Our target is a bacterial YafQ family toxin from a type II toxin-antitoxin system: MKYEVKFTNQFKKDLKLAKKQGRDIDRLYAVIEKLADDEPLEQKYRDHDLSGNYKGCRECHVEPDWLLVYEVMDDVLVLMLYRIGSHSTLF

We start from this 87-residue minibinder: SRYKRRIKRAGEEFLREFFGQEVRLVENPDGAETVDDLFIAYRYVFTLDGRDYRVALLALIDPRSRYAWLYLIEGDEVRLFLIRIPQ

Predicted starting complex, target first:
């Protein structure tokens, strides 16, 4: 594991909502594990940089309409998790 | 239970790799299992090289889950890792 993980209070709320909605949390955890190990994501995850208010963050598609917003802070070896949710919930 | 035992072993394996030496988790006599609407928390302690640590392993209430959160606590410092539970 290359990165320590941290997450925001909003991410915790997002995770509880995802569980209540019947999302497969292990699919999210599998992506987080890859990111924390500094493993490249497959193209299907459509991992890309965000702009505007999320400049410095990345977004990947755990599922087509289930998005993880995160930041890799290489200077402190931290994977920061900001949000997890559908496009309509997050944006 | 078998699930609790698998989670404990997963935590010990992670910590062995993290510290580069054997770690044996001891149930925290003051730390009971806690359950909320999302997680079961299992609490442990260990000592390594004269330093005392507390560990919390938070697993989803779903016993088929293959992951747990590991909180590693030394004094005021808390570090968080996502660990895999071997099937």
């Amino acid at each position: 594991m290359k990165y320590e993980v941290k997450f925001t209070n909003q991410f915790k709320k997002d995770l509880k909502l995802a569980k209540k909605q019947g999302r497969d949390i292990d699919r999210l955890y599998a992506v987080i594990e890859k990111l924390a190990d500094d493993e490249p994501l497959e193209q299907k995850y459509r991992d890309h940089d965000l702009s505007g208010n999320y400049k410095g963050c990345r977004e990947c598609h755990v599922e087509p309409d289930w998005l993880l917003v995160y930041e890799v802070m290489d200077d402190v070896l931290v994977l920061m998790l900001y949000r997890i949710g559908s496009h309509s919930t997050l944006f | 239970s078998r699930y609790k035992r698998r989670i404990k072993r997963a935590g010990e394996e992670f910590l062995r790799e993290f510290f580069g030496q054997e770690v044996r988790l001891v149930e925290n006599p003051d730390g009971a299992e806690t359950v909320d609407d999302l997680f079961i928390a299992y609490r442990y302690v260990f000592t390594l090289d004269g330093r005392d640590y507390r560990v919390a392993l938070l697993a989803l209430i779903d016993p088929r889950s293959r992951y747990a959160w590991l909180y590693l606590i030394e004094g005021d410092e808390v570090r968080l890792f996502l660990i895999r539970i071997p099937q």

The site combines a target strand, running from Glu4 to Phe7, with a helical surface. That surface offers Leu15, Lys16 and Lys19 to a binder loop, while target Ile25, Asp26, Tyr29, Ala30, Ile32 and Glu33 meet the binder's strands and another loop.

Every structure and every shift in binding here is a computational prediction, untested by experiment. Each candidate is made from the best design so far, which we call the template, and is compared with it.

We begin with Leu38→Ile + Leu80→Val, and predicted affinity rises sharply. In the binder's loop, Ile38 still lies against target Lys16 and Lys19 but gives up Leu15. On the fourth strand, Val80 keeps the backbone hydrogen bond to target Val5 while losing leucine's packing against Val5 and Phe7. Elsewhere, binder Leu60 and Asp62 reach target Lys19, and binder Phe14 meets target Met1. The binder may be settling differently, though we cannot credit either edit alone. Both enter the template.

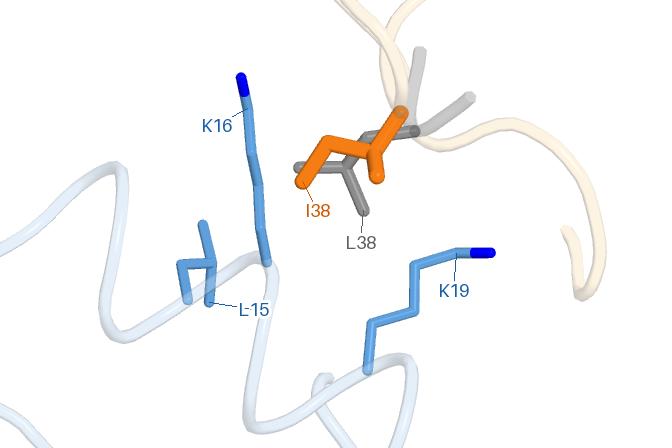
Leu38→Ile beside target Leu15, Lys16 and Lys19, with the old side chain gray, the new one orange and target residues blue. In every panel, a dashed line is a polar contact in that particular model; only those that persist from model to model count as bonds in the text.

Ile38→Pro is expected to hurt. Proline touches the same target lysines, Lys16 and Lys19, but binder Asp62 trades its backbone hydrogen bond to Lys19 for a salt bridge, and binder Arg66 loses its salt bridge to target Asp26. Proline's constrained backbone may reshape the loop, so isoleucine stays.

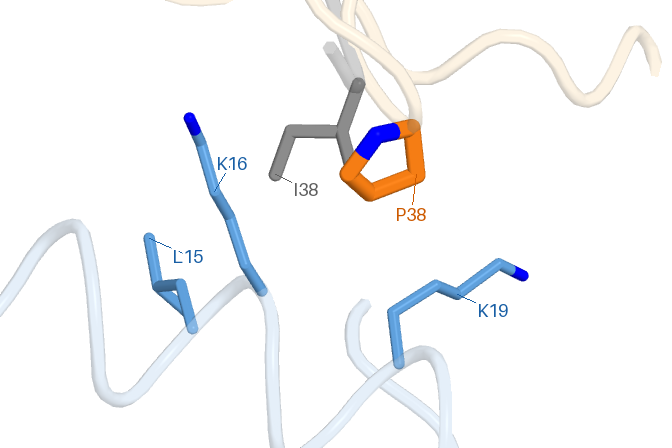
Ile38→Pro with target Leu15, Lys16 and Lys19.

With Asp36→Glu, predicted affinity is essentially unchanged. The loop aspartate forms a salt bridge with target Lys16, whereas the longer glutamate only grazes it. Binder Arg79 meanwhile gains a salt bridge to target Glu4, and some contacts with target Lys19 disappear. These shifts may balance out, and the template stands.

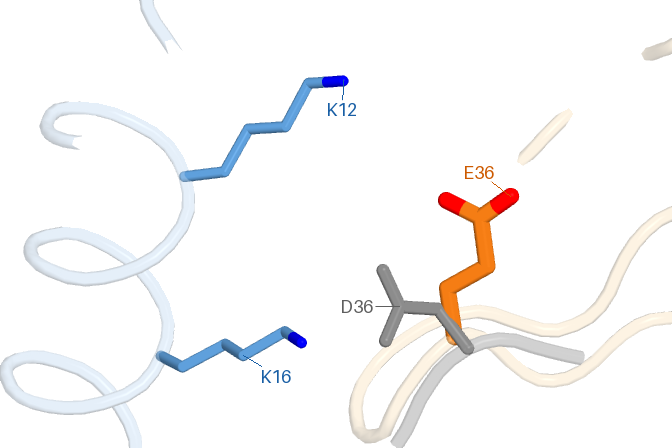
Asp36→Glu near target Lys12 and Lys16.

Next comes Phe81→Tyr, and predicted affinity falls. On the fourth strand, phenylalanine rests against target Glu4; tyrosine does so too and also reaches target Tyr3. However, binder Leu60 and Asp62 lose contacts with target Lys19. Perhaps accommodating the hydroxyl shifts the binder at a cost elsewhere. The edit is dropped.

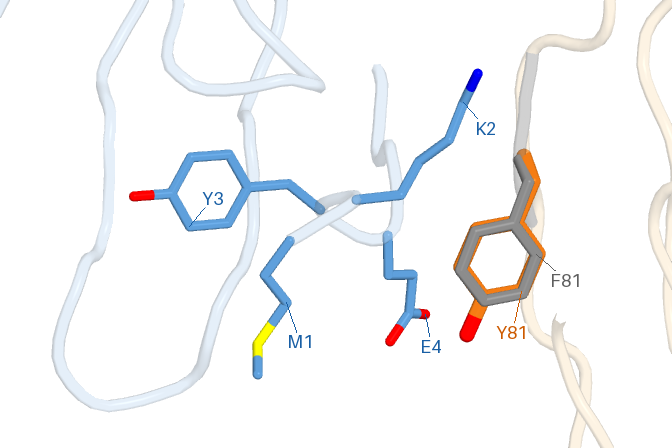
Phe81→Tyr alongside target Met1, Lys2, Tyr3 and Glu4.

The pair Trp69→Leu + Arg79→Ser is expected to hurt badly. In the template, Trp69 on the third strand nestles against target Val5, Phe7 and Tyr29 and hydrogen bonds to Tyr29, while Arg79 on the fourth lies against target Glu4. This candidate cannot be placed reliably on the target. Both replacements are smaller, and leucine's side chain cannot hydrogen bond, but we cannot divide the blame. Neither is kept.

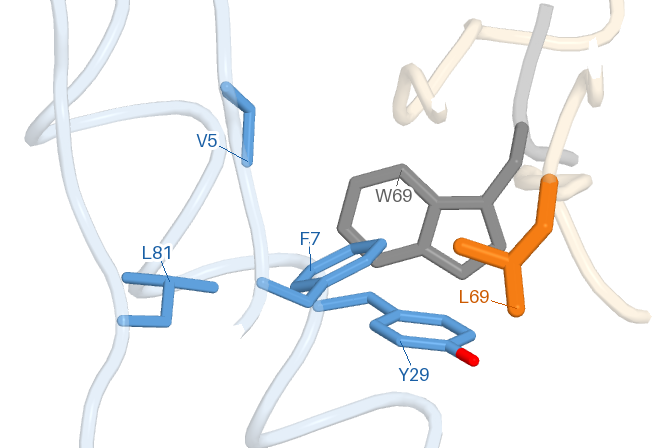
Trp69→Leu among target Val5, Phe7, Tyr29 and Leu81.

For Tyr67→Ile, predicted affinity falls steeply. This third-strand tyrosine spreads across target Tyr29, Ala30 and Glu33, making a hydrogen bond to Glu33. With isoleucine, no dependable binding arrangement emerges. A short, branched hydrocarbon probably cannot replace a flat ring with a polar tip, and Tyr67 remains.

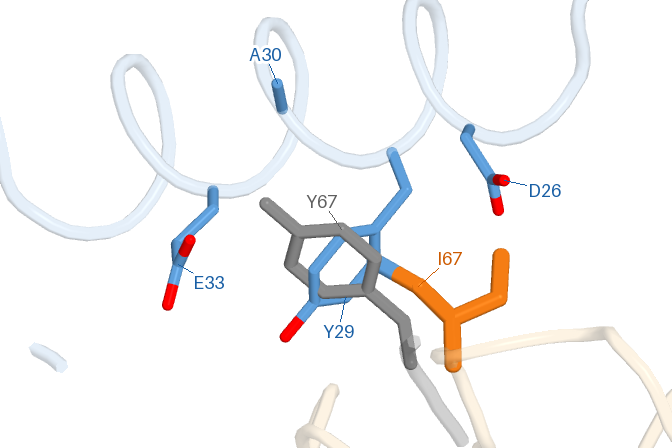
Tyr67→Ile facing target Asp26, Tyr29, Ala30 and Glu33.

Now take Ile61→Gln + Arg84→Tyr, which brings a large fall in predicted affinity. Loop residue Ile61 has a backbone hydrogen bond to target Lys19, but glutamine makes no lasting contact. On the fourth strand, Arg84 forms a salt bridge with target Glu33, which the uncharged tyrosine scarcely reaches. Either loss could matter, and both edits are discarded.

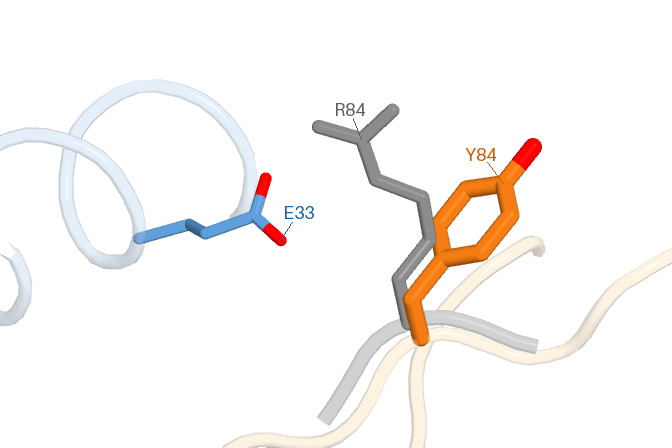
Arg84→Tyr opposite target Glu33.

Tyr67→Asn + Tyr71→Leu is expected to hurt severely. Both positions sit on the binder's third strand, where Tyr67 covers the target helix around Glu33 and Tyr71 just brushes target Phe7. The candidate has no trustworthy placement. Losing the ring at 67 would fit the isoleucine result, although the second edit prevents a clean reading. We keep both tyrosines.

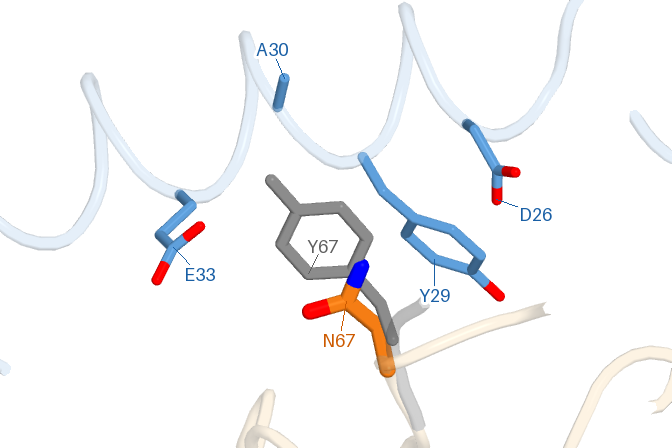
Tyr67→Asn with target Asp26, Tyr29, Ala30 and Glu33.

When the edit is Val35→Ser, predicted affinity falls. Neither residue makes sustained contact with the target from this loop position. Nearby, binder Ile38 and Phe39 gain contacts, while binder Phe14 leaves target Met1 and binder Phe81 leaves target Glu4. Valine may help shape the loop, making this an indirect effect. The template is unchanged.

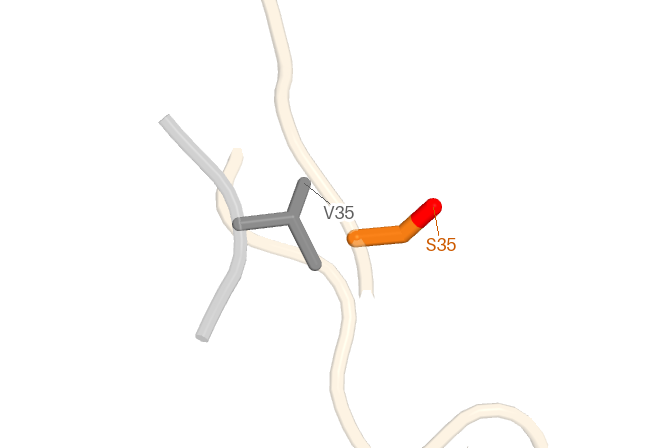
Val35→Ser, with no target residue close enough to be drawn.

Our next candidate carries Arg79→Tyr, and its predicted affinity falls a long way. Arginine lies against target Glu4, whereas the tyrosine version finds no convincing position on the target. A flexible, positive side chain plausibly suits this acidic neighbor better than a neutral ring does. Arginine stays.

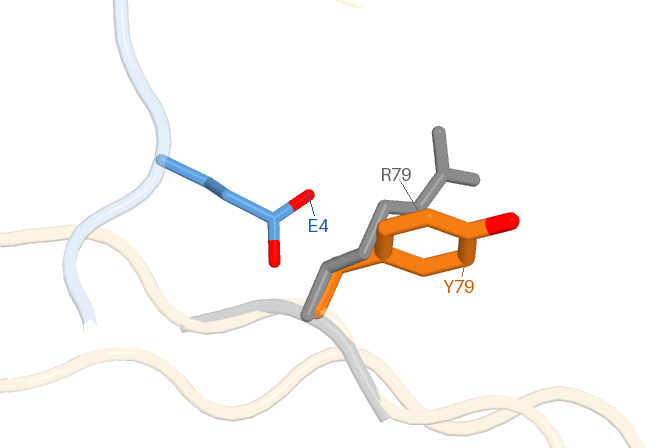
Arg79→Tyr near target Glu4, with the candidate laid onto the template's pose.

Tyr71→Met is expected to hurt greatly. Tyrosine only skims target Phe7, and methionine has no persistent target contact. Farther away, the salt bridge from binder Arg66 to target Asp26 goes, among other rearrangements. So light a direct contact hardly explains the size of the effect; the ring may support the binder's own structure. We retain it.

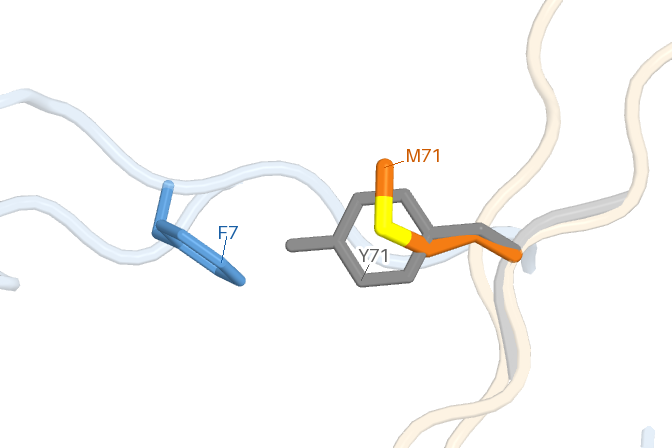
Tyr71→Met beside target Phe7.

With Phe81→Trp, predicted affinity rises. Tryptophan rests against target Glu4 just as phenylalanine does, and binder Arg66 loses its salt bridge to target Asp26, so the contacts do not explain the gain. The broader ring may cover this surface better, though the tyrosine result shows that added size alone is insufficient. Trp81 joins the template.

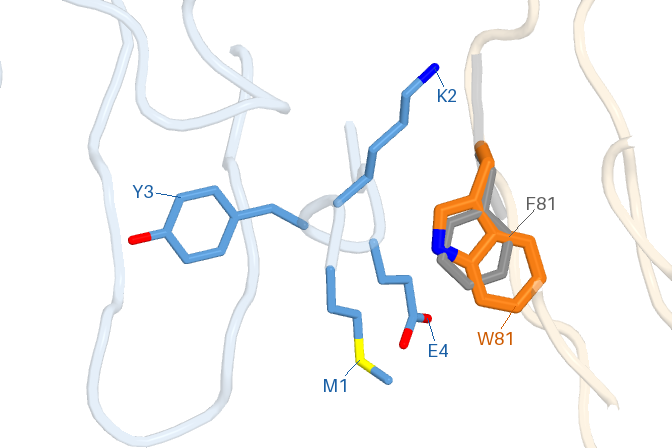
Phe81→Trp alongside target Met1, Lys2, Tyr3 and Glu4.

On that template, Tyr71→Phe is expected to hurt. The faint contact with target Phe7 vanishes, and binder Leu82 parts from target Glu33. New salt bridges from binder Asp37 and Asp62 to target Lys20 and Lys19, respectively, apparently do not compensate. Since only the hydroxyl is removed, tyrosine seems to contribute more than its ring, and it stays.

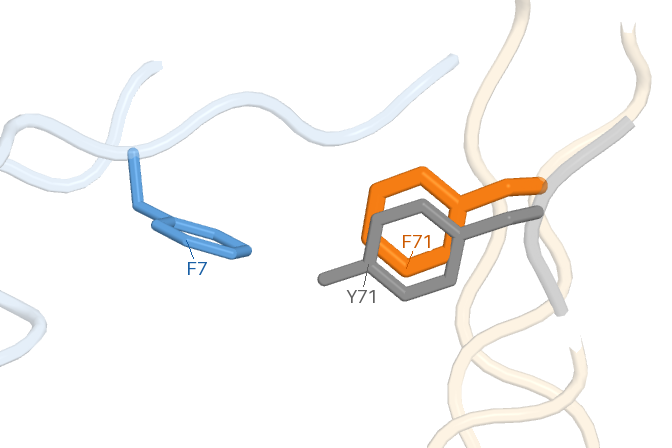
Tyr71→Phe next to target Phe7.

We return to Asp36→Glu, now alongside Trp81, and predicted affinity holds about level. This time aspartate hardly reaches target Lys16 and glutamate makes the salt bridge, reversing the earlier pattern. Neither losing nor gaining that bridge seems to count for much. The template keeps aspartate.

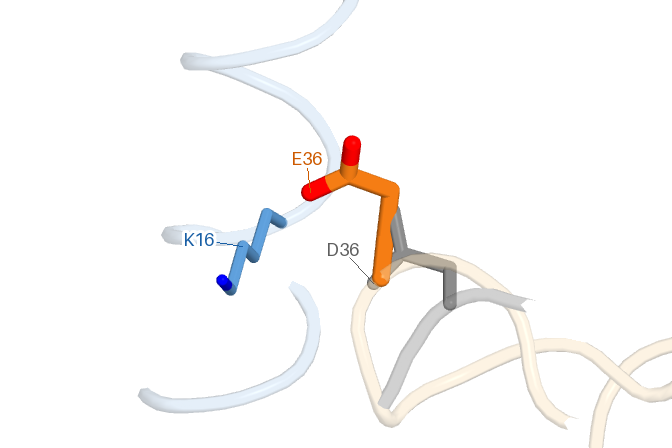
Asp36→Glu near target Lys16.

After Leu60→Lys, predicted affinity falls dramatically. Leucine, on the second strand, sits against target Ile25 and Tyr29; with lysine, the bound arrangement becomes uncertain. The likely difficulty is putting a charge into a hydrophobic patch, with the target's positive Lys19 nearby. Leucine is retained.

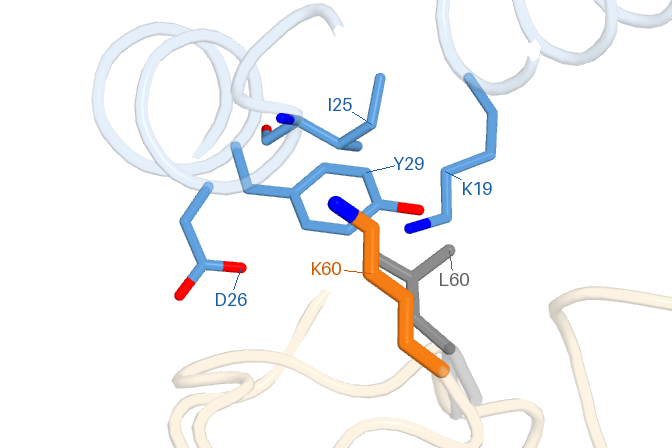
Leu60→Lys among target Lys19, Ile25, Asp26 and Tyr29, with the candidate laid onto the template's pose.

Val80→Gln is expected to help. Glutamine preserves the backbone hydrogen bond to target Val5 and adds packing against Val5 and Lys6. Binder Asp62 also gains a salt bridge to target Lys19, while binder Leu82 loses touch with target Glu33. The longer side chain may reach along the target strand better than valine, with an amide that tolerates water. This edit is carried forward.

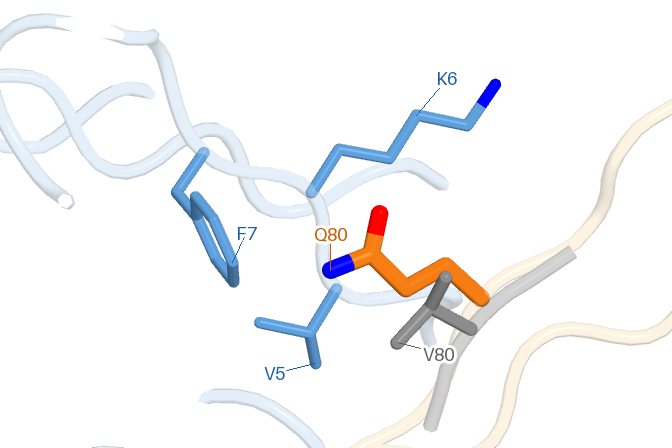
Val80→Gln beside target Val5, Lys6 and Phe7.

That gives us the best design overall: SRYKRRIKRAGEEFLREFFGQEVRLVENPDGAETVDDIFIAYRYVFTLDGRDYRVALLALIDPRSRYAWLYLIEGDEVRQWLIRIPQ

It differs from the start by Leu38→Ile + Leu80→Gln + Phe81→Trp. Its predicted affinity is far higher, and its interface is modelled with confidence.

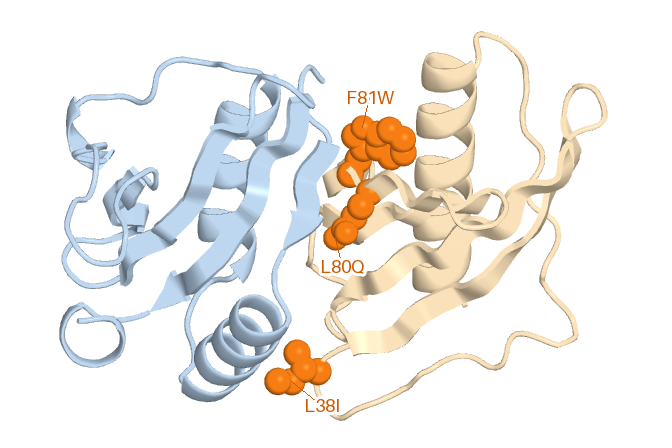
The whole final complex, with the target pale blue, the binder pale orange and side chains that differ from the start shown as orange spheres.

So what does this target want from a binder? The predictions favor hydrophobic and aromatic side chains around target Tyr29: leucine at binder position 60, and at 67 a tyrosine that also hydrogen bonds to target Glu33. Binder Trp69 and Leu82 complete that patch, although the first is changed only in a pair and the second is never tested. They also favor arginine at 79, facing target Glu4, and possibly at 84, facing target Glu33, where the evidence again comes from a paired edit.

Along the target strand, the favored binder keeps its backbone hydrogen bond to Val5, with glutamine preferred over valine at 80 and tryptophan over phenylalanine or tyrosine at 81. Against target Lys16 and Lys19 it carries Ile38, whose separate benefit is unresolved, and either acidic residue serves at 36.

The predictions argue against lysine at binder position 60, removing the ring at 67, tyrosine at 79 and proline at 38. They also favor keeping binder Val35 and Tyr71, which make little or no contact with the target and yet lose predicted affinity with every replacement tried.